# Designing a Minibinder for a Histidine Triad Nucleotide-Binding Protein

The target is a histidine triad nucleotide-binding protein from Spirochaetaceae, possibly a single domain of it. The binding site spans strands, the end of a helix and neighbouring loops, and a 67-residue minibinder meets it with two helices.

Target sequence: MSIFEKILRKEIPANIIYEDDYAIAFPDIAPQAPIHILVVPKHPAKNFSDTAQWSPEARAGYMQSINQVIAQLNLTDGYRLVFNTGEDGGQTVDYLHLHILAGKAMSWPPFPL

Starting binder: SKKIEEYKKQLEILNKFIAVQQEKMKKAKGDPPAEDKIAKVLNFLYGAQGQVFNELKAEEEAEAAAQ

Predicted starting complex, target first:
């Protein structure tokens, strides 16, 4: 059982700033930007590819949850959305989560050289 | 330095986000569920502000010590 599943079950605390039927959102404990929020779906998935097996309603619900978090934070200066998948993609937790990064300029390429 | 300038820009952006939420809080007065939601976002933003401020001060001290 991943740490995010424990947070979803309320078994360990997180500073939840947004919750609806499809997702919860809370700050990353090791932030990589001044605003670094994780958006974790309530419908199970290991990674983004697994969402292909979700119902259309579950996919639409999660997408709407993401948009509501962005709106609540009023990220008008821009932001970056990241799903990490697999080892080379930097995934370290085996439960789907979106990184919302904001509050600083986001360089391109999107990784250190 | 470039790092100091970047941290200052990050604080400027965070201060703008904080101001937006403070205005939302004024409009939410007397609505406890709305106040709670905004408070959670403000608490997060104040924490982020403090962290960036501390990093700015550490970088300024490091540059001063290198002189």
């Amino acid at each position: 059982m991943s740490i995010f599943e424990k947070i979803l079950r309320k078994e360990i605390p997180a500073n939840i700033i947004y919750e609806d039927d499809y997702a919860i959102a809370f700050p990353d404990i090791a932030p990589q930007a001044p605003i670094h929020i994780l958006v974790v779906p309530k419908h199970p998935a290991k990674n983004f590819s697994d969402t292909a097996q979700w119902s259309p309603e579950a996919r639409a619900g999660y997408m709407q949850s993401i948009n509501q978090v962005i709106a609540q934070l009023n990220l008008t200066d821009g932001y970056r959305l990241v799903f990490n998948t697999g080892e080379d993609g930097g995934q370290t937790v085996d439960y789907l989560h979106l990184h919302i990064l904001a509050g600083k300029a986001m360089s391109w390429p999107p990784f250190p050289l | 330095s470039k790092k100091i300038e970047e941290y200052k820009k990050q604080l400027e952006i965070l201060n703008k986000f904080i101001a937006v939420q403070q205005e939302k809080m004024k409009k939410a007065k007397g609505d406890p569920p709305a106040e709670d939601k905004i408070a959670k976002v403000l608490n997060f933003l104040y924490g982020a502000q403090g962290q960036v401020f501390n990093e700015l001060k550490a970088e300024e001290e490091a540059e001063a010590a290198a002189q």

All structures and binding outcomes here are computed predictions rather than measurements. Each round mutates the best binder so far, called the parent, and is judged against it.

## Round 1: Ala48Met

Carrying Ala48Met, the binder is predicted to interact far more weakly than the parent. Ala48, on helix 2, only grazes target Pro34, and the variant cannot be placed reliably. There may be too little room for methionine. The parent stays.

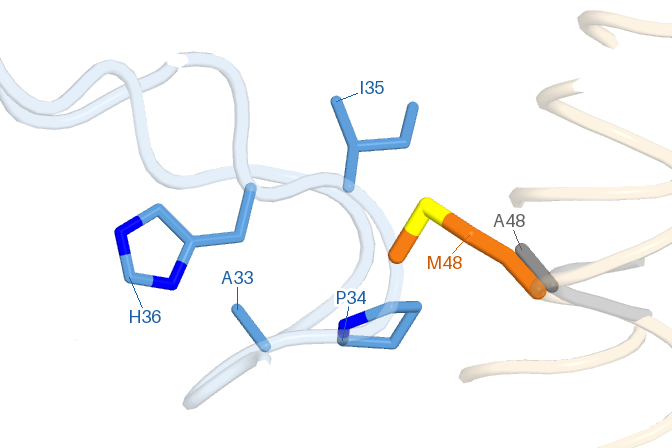
Ala48Met is overlaid on the parent's pose near target Pro34 and Ile35, with the old side chain gray, the new one orange and target residues blue. Each close-up shows one of several predicted models, with close polar atoms joined by dashes; only those that persist from model to model count as bonds in the text.

## Round 2: Lys16Arg and Lys37Gln

Predicted engagement of the target intensifies with Lys16Arg and Lys37Gln. On helix 1, arginine preserves the salt bridge to target Asp77. On helix 2, Lys37 had no lasting contact, whereas glutamine hydrogen-bonds to the backbone of target Ile17 and rests against target Gln72. These new contacts are a plausible cause, although neither mutation is tested alone. Both are carried forward.

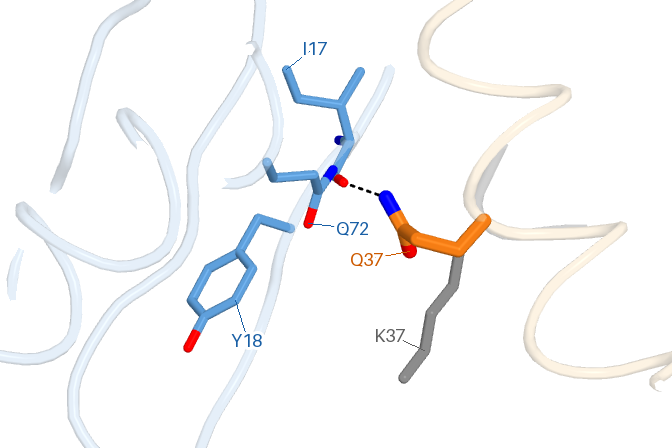
Lys37Gln is shown with target Ile17, Tyr18 and Gln72.

## Round 3: Ile13Trp

When Ile13Trp is applied, binding is expected to weaken sharply. Ile13, on helix 1, lies against target Gly103, and with tryptophan no dependable binding arrangement emerges. Glycine lets a neighbour approach the backbone closely, which may leave little space for a large ring. The mutation is discarded.

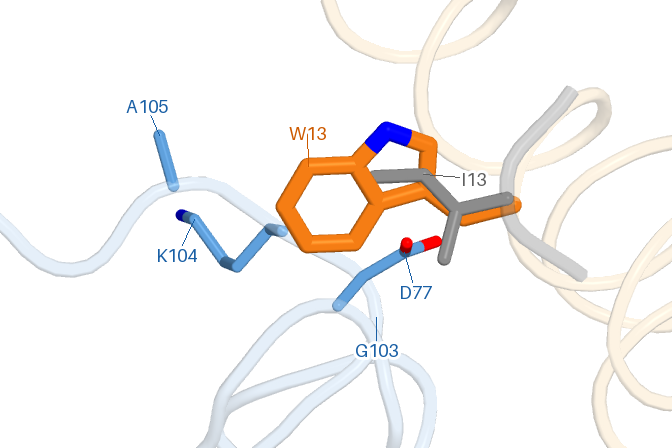
Ile13Trp is shown with target Asp77, Gly103 and Lys104.

## Round 4: Phe17Tyr

The predicted change in binding for Phe17Tyr is a large increase. Phe17, on helix 1, packs against target Ile35 and Leu75. Tyrosine keeps that packing, touches target Asn74 and hydrogen-bonds to the backbone of target Asp77. The site appears to suit a ring that covers hydrophobic side chains while its hydroxyl reaches a polar loop. This variant becomes the parent.

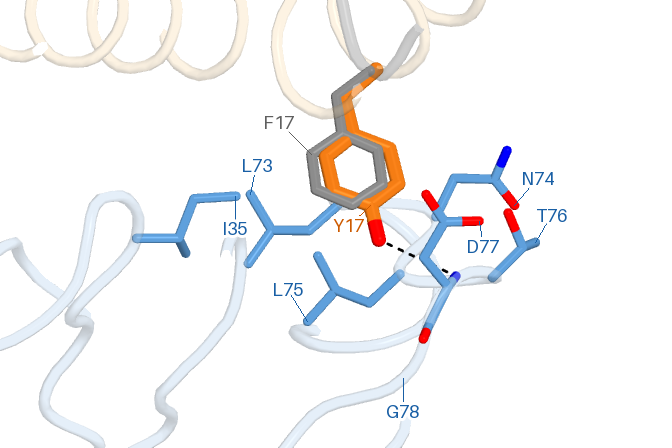
Phe17Tyr is shown with target Ile35, Asn74, Leu75 and Asp77.

## Round 5: Ile13Phe

Swap in Ile13Phe and the design becomes a weaker binder in the model. Phenylalanine extends the contact from target Gly103 to Asp77 and Lys104, and binder Lys24 gains a hydrogen bond to target Asn74. However, binder Tyr17 loses its backbone hydrogen bond. As with tryptophan, bulk seems to be the problem, here perhaps unsettling a valuable neighbour. Ile13 stays.

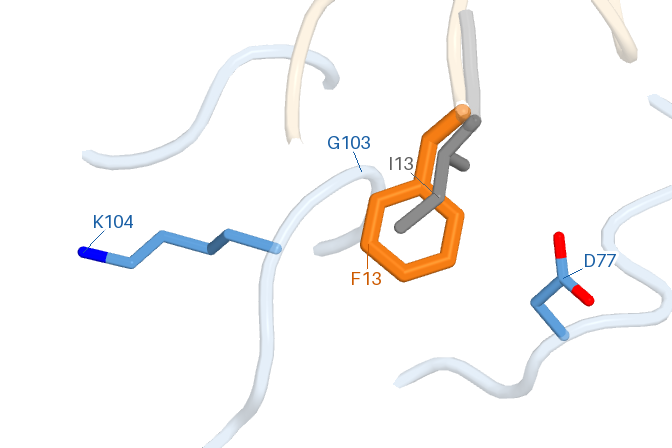
Ile13Phe is shown with target Asp77, Gly103 and Lys104.

## Round 6: Gln10Glu and Gln21Asn

Gln10Glu with Gln21Asn, both on helix 1, greatly weakens predicted binding. Glu10 touches target Pro34 and Lys104 as glutamine did, without forming a salt bridge. Gln21 hydrogen-bonded to the backbone of target Gln72, but the shorter asparagine only brushes Gln72 and Leu73. Binder Lys24 loses its bond to that backbone too. Lost reach could explain the result, but the mutations cannot be separated, and both are dropped.

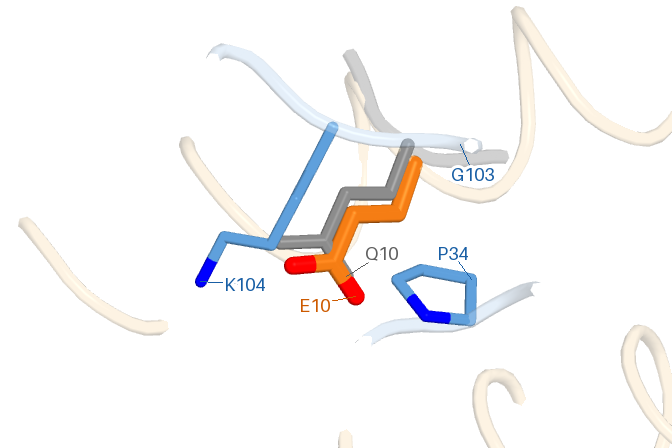
Gln10Glu is shown with target Pro34, Gly103 and Lys104.

## Round 7: Gln10Arg

With Gln10Arg, the modelled interaction is weaker than the parent's. Arginine still lies against target Pro34 and Lys104, but it brings a positive charge close to that lysine. Repulsion is the likely cost, and the neutral glutamine is retained.

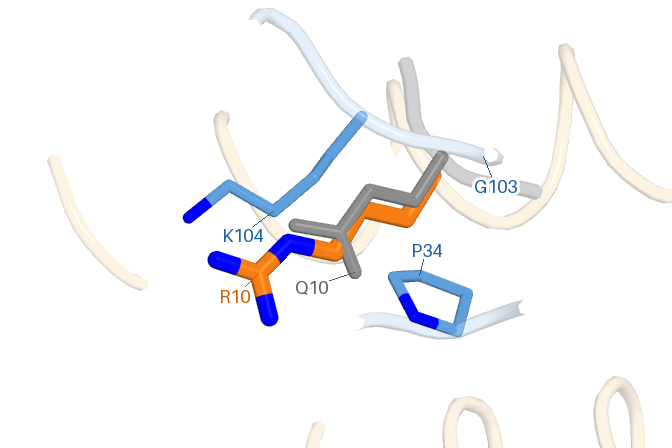
Gln10Arg is shown with target Pro34, Gly103 and Lys104.

## Round 8: Gln21Glu

Computed engagement wanes markedly in the Gln21Glu variant. The hydrogen bond to the backbone of target Gln72 gives way to a faint touch. Glutamate has glutamine's length but lacks the amide hydrogens that can be donated to a carbonyl. Taken with round 6, this suggests that the position needs both reach and a donor. Gln21 stays.

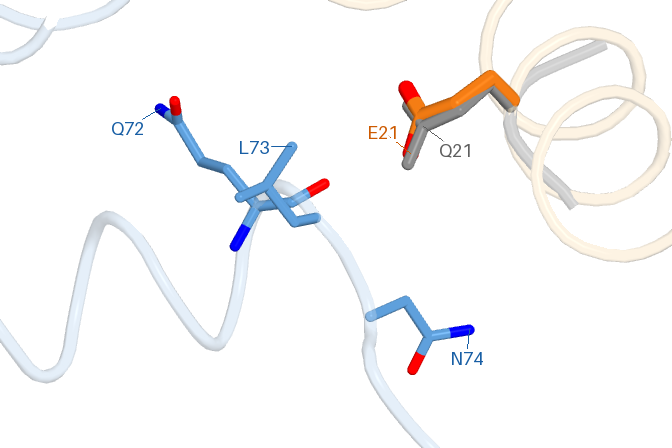
Gln21Glu is shown with target Gln72, Leu73 and Asn74.

## Round 9: Val20Tyr

Once Val20Tyr is introduced, binding should weaken, according to the model. Both side chains pack against target Asn74 from helix 1. Binder Ile13 and Tyr17 gain contacts with target Asp77, but binder Lys24 loses its hydrogen bond to the Gln72 backbone. The ring may shift the helix unfavourably, though the contacts do not settle this. Valine is kept.

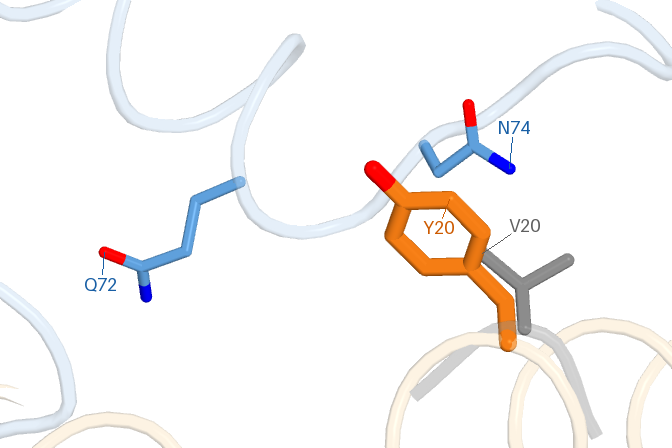
Val20Tyr is shown with target Gln72 and Asn74.

## Round 10: Ile13Phe and Tyr17Gln

For Ile13Phe with Tyr17Gln, the prediction is a decrease in binding. Phe13 adds contact with target Ile35, but Gln17 merely skims target Leu73 and Asn74, giving up tyrosine's packing and hydrogen bond. Binder Leu14, Lys24 and Lys40 also lose contacts. Ile13Phe is unfavourable alone, so the share due to the missing ring is uncertain. Neither is kept.

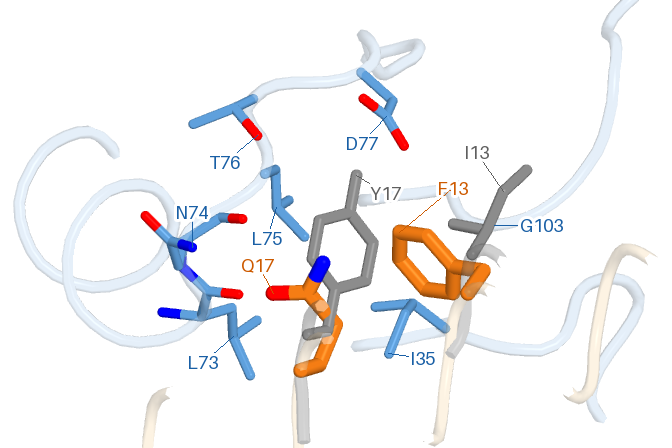
Tyr17Gln and Ile13Phe are shown with target Ile35, Leu73, Asn74 and Gly103.

## Round 11: Ile13Phe and Gln21His

Substitute Ile13Phe and Gln21His and the result is predicted to be a much weaker binder. The variant has no trustworthy placement to compare with the parent's contacts at target Gly103 and Gln72. The fall exceeds that for Ile13Phe alone, suggesting that histidine's rigid ring replaces the flexible amide poorly, at least in this pairing. The parent stands.

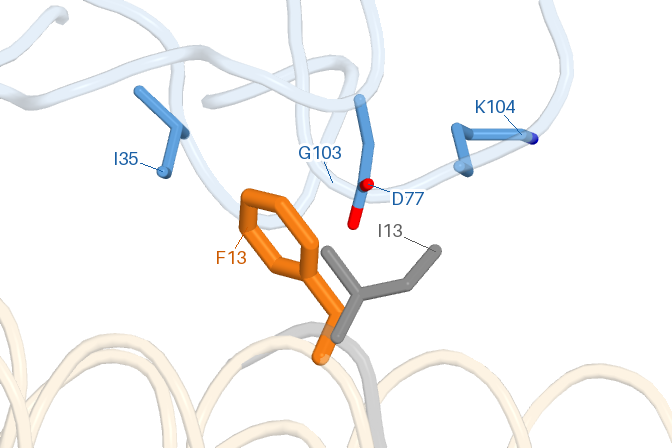
Ile13Phe is shown with target Ile35, Asp77, Gly103 and Lys104.

## Round 12: Tyr17Gln and Val20Ala

Tyr17Gln with Val20Ala greatly weakens computed binding. Ala20 still touches target Asn74, and Gln17 hydrogen-bonds to that residue's backbone. Gone are tyrosine's packing against target Ile35 and Leu75 and its bond to the Asp77 backbone. A new polar contact apparently cannot make up for these losses, although the smaller alanine may also contribute. Both are discarded.

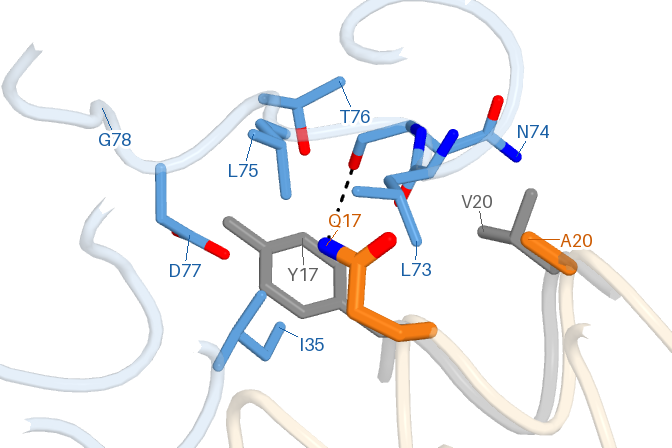
Tyr17Gln and Val20Ala are shown with target Ile35, Asn74, Leu75 and Asp77.

## Round 13: Leu14Ile

Carrying Leu14Ile, the binder has a predicted interaction about equal to the parent's. Leu14, on helix 1, touches target Pro34 and Ile35, while isoleucine keeps only Pro34. A hydrophobic side chain of the same size seems sufficient here. With no clear gain, leucine remains.

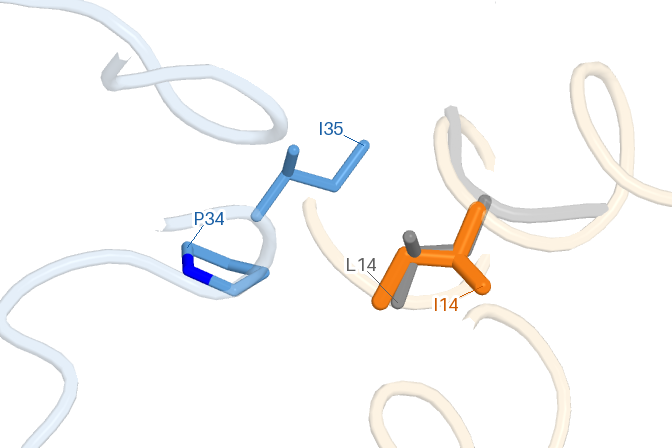
Leu14Ile is shown with target Pro34 and Ile35.

## Round 14: Ile13Asp and Gln37Thr

Predicted engagement falls steeply with Ile13Asp and Gln37Thr. Asp13 trades packing against target Gly103 for a negative charge near target Asp77. In this parent, Gln37 hydrogen-bonds to target Gln72 as well as the Ile17 backbone, and the shorter threonine makes neither bond. Repulsion and lost reach may both matter. The pair is dropped.

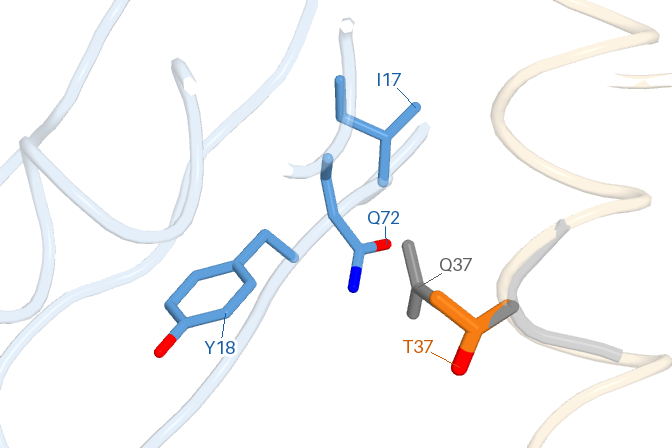
Gln37Thr is shown with target Ile17, Tyr18 and Gln72.

## Round 15: Arg16Val and Val52Ala

When Arg16Val and Val52Ala are applied, binding is expected to weaken greatly. No credible arrangement of the complex is found. Valine cannot reproduce arginine's salt bridge to target Asp77, and alanine offers less surface where Val52, on helix 2, met target Pro34. Either loss could be responsible, and the parent is retained.

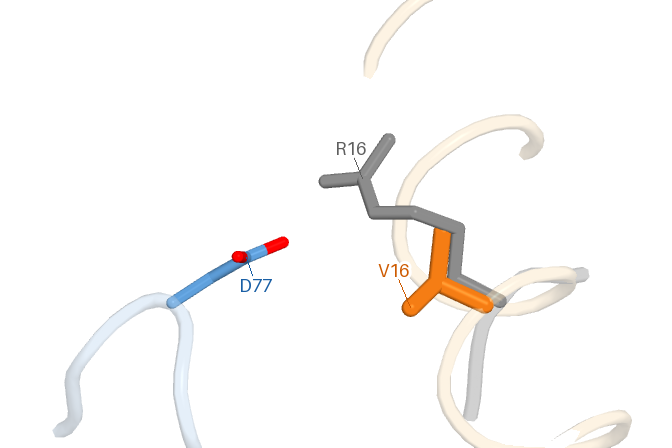
Arg16Val is overlaid on the parent's pose beside target Asp77.

## Round 16: Val41Ile and Phe44Tyr

The computed effect of Val41Ile with Phe44Tyr, both on helix 2, is an increase in binding. Val41 only grazed target Gln72 and Leu73, whereas the larger isoleucine packs against Gln72. Tyr44 preserves phenylalanine's contacts with target Pro27, Ile35 and Ile37 and adds a hydrogen bond to the backbone of target His36. Binder Tyr17 also settles against target Asp77. The added hydroxyl echoes round 4, but the gain belongs to the pair, which is carried forward.

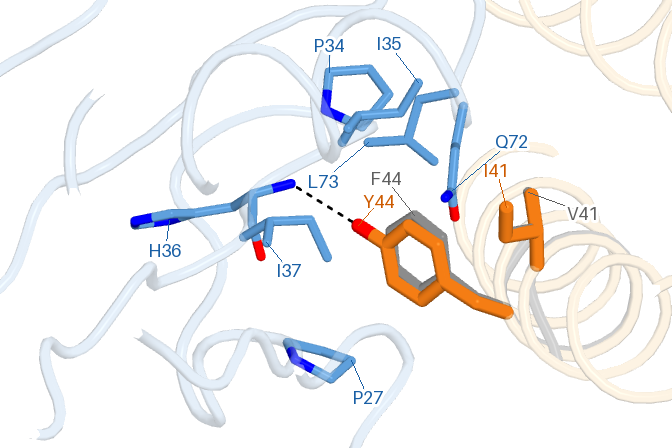
Phe44Tyr and Val41Ile are shown with target Pro27, Ile35, His36, Ile37 and Gln72.

## Round 17: Tyr17Leu and Tyr44Trp

Swap in Tyr17Leu and Tyr44Trp and the modelled binder is far weaker. Leu17 touches only target Ile35. Trp44 spreads onto target Ile17 and Leu73, but both tyrosines' backbone hydrogen bonds disappear. Binder Arg16 and Ile41 gain contacts, while Lys40 and Leu45 lose theirs. Broader hydrophobic contact at one position apparently does not offset the losses, which cannot be apportioned between the mutations. Neither is kept.

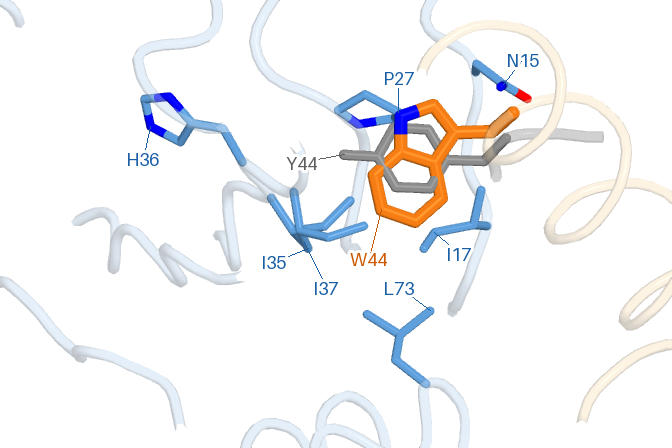
Tyr44Trp is shown with target Ile17, Pro27, Ile35, His36, Ile37 and Leu73.

## The resulting design

The best design is that of round 16, carrying Lys16Arg, Phe17Tyr, Lys37Gln, Val41Ile and Phe44Tyr. It is predicted to bind far better than the starting design, with a confidently modelled interface.

Final binder: SKKIEEYKKQLEILNRYIAVQQEKMKKAKGDPPAEDQIAKILNYLYGAQGQVFNELKAEEEAEAAAQ

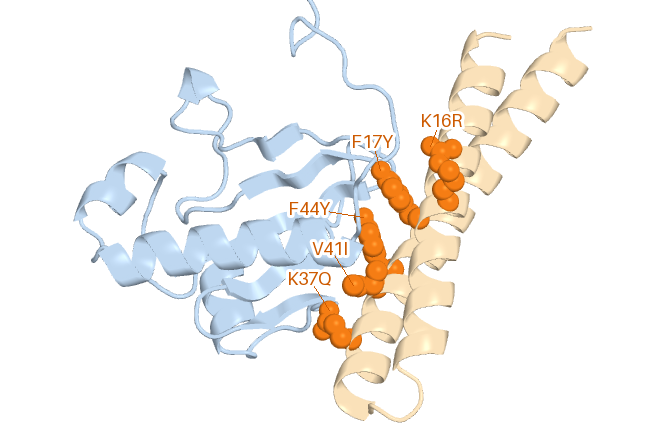
The final complex shows the target in pale blue and the binder in pale orange, with side chains that differ from the start as orange spheres.

## What this target wants from a binder

The predictions favor hydrophobic packing around target Ile35, combined with hydrogen bonds to the target backbone. Binder Tyr17 supplies both and has the clearest individual support. Binder Tyr44 makes similar contacts, though its benefit is seen only alongside Ile41. Aliphatic side chains at binder positions 13, 14, 20, 41, 45 and 52 complete the packing, with leucine or isoleucine serving at 14.

At the polar edges, the favored binder has glutamines at 21 and 37, long enough to reach the backbones of target Gln72 and Ile17, respectively. Binder Lys24 also bonds to the Gln72 backbone, and a positive side chain at 16 pairs with target Asp77.

The predictions disfavor extra bulk at binder positions 13, 20 and 48, glutamate at 21, and positive charge at 10 beside target Lys104. Paired mutations also caution against negative charge at 13, shorter side chains at 21 or 37, losing the charge at 16, and replacing either tyrosine.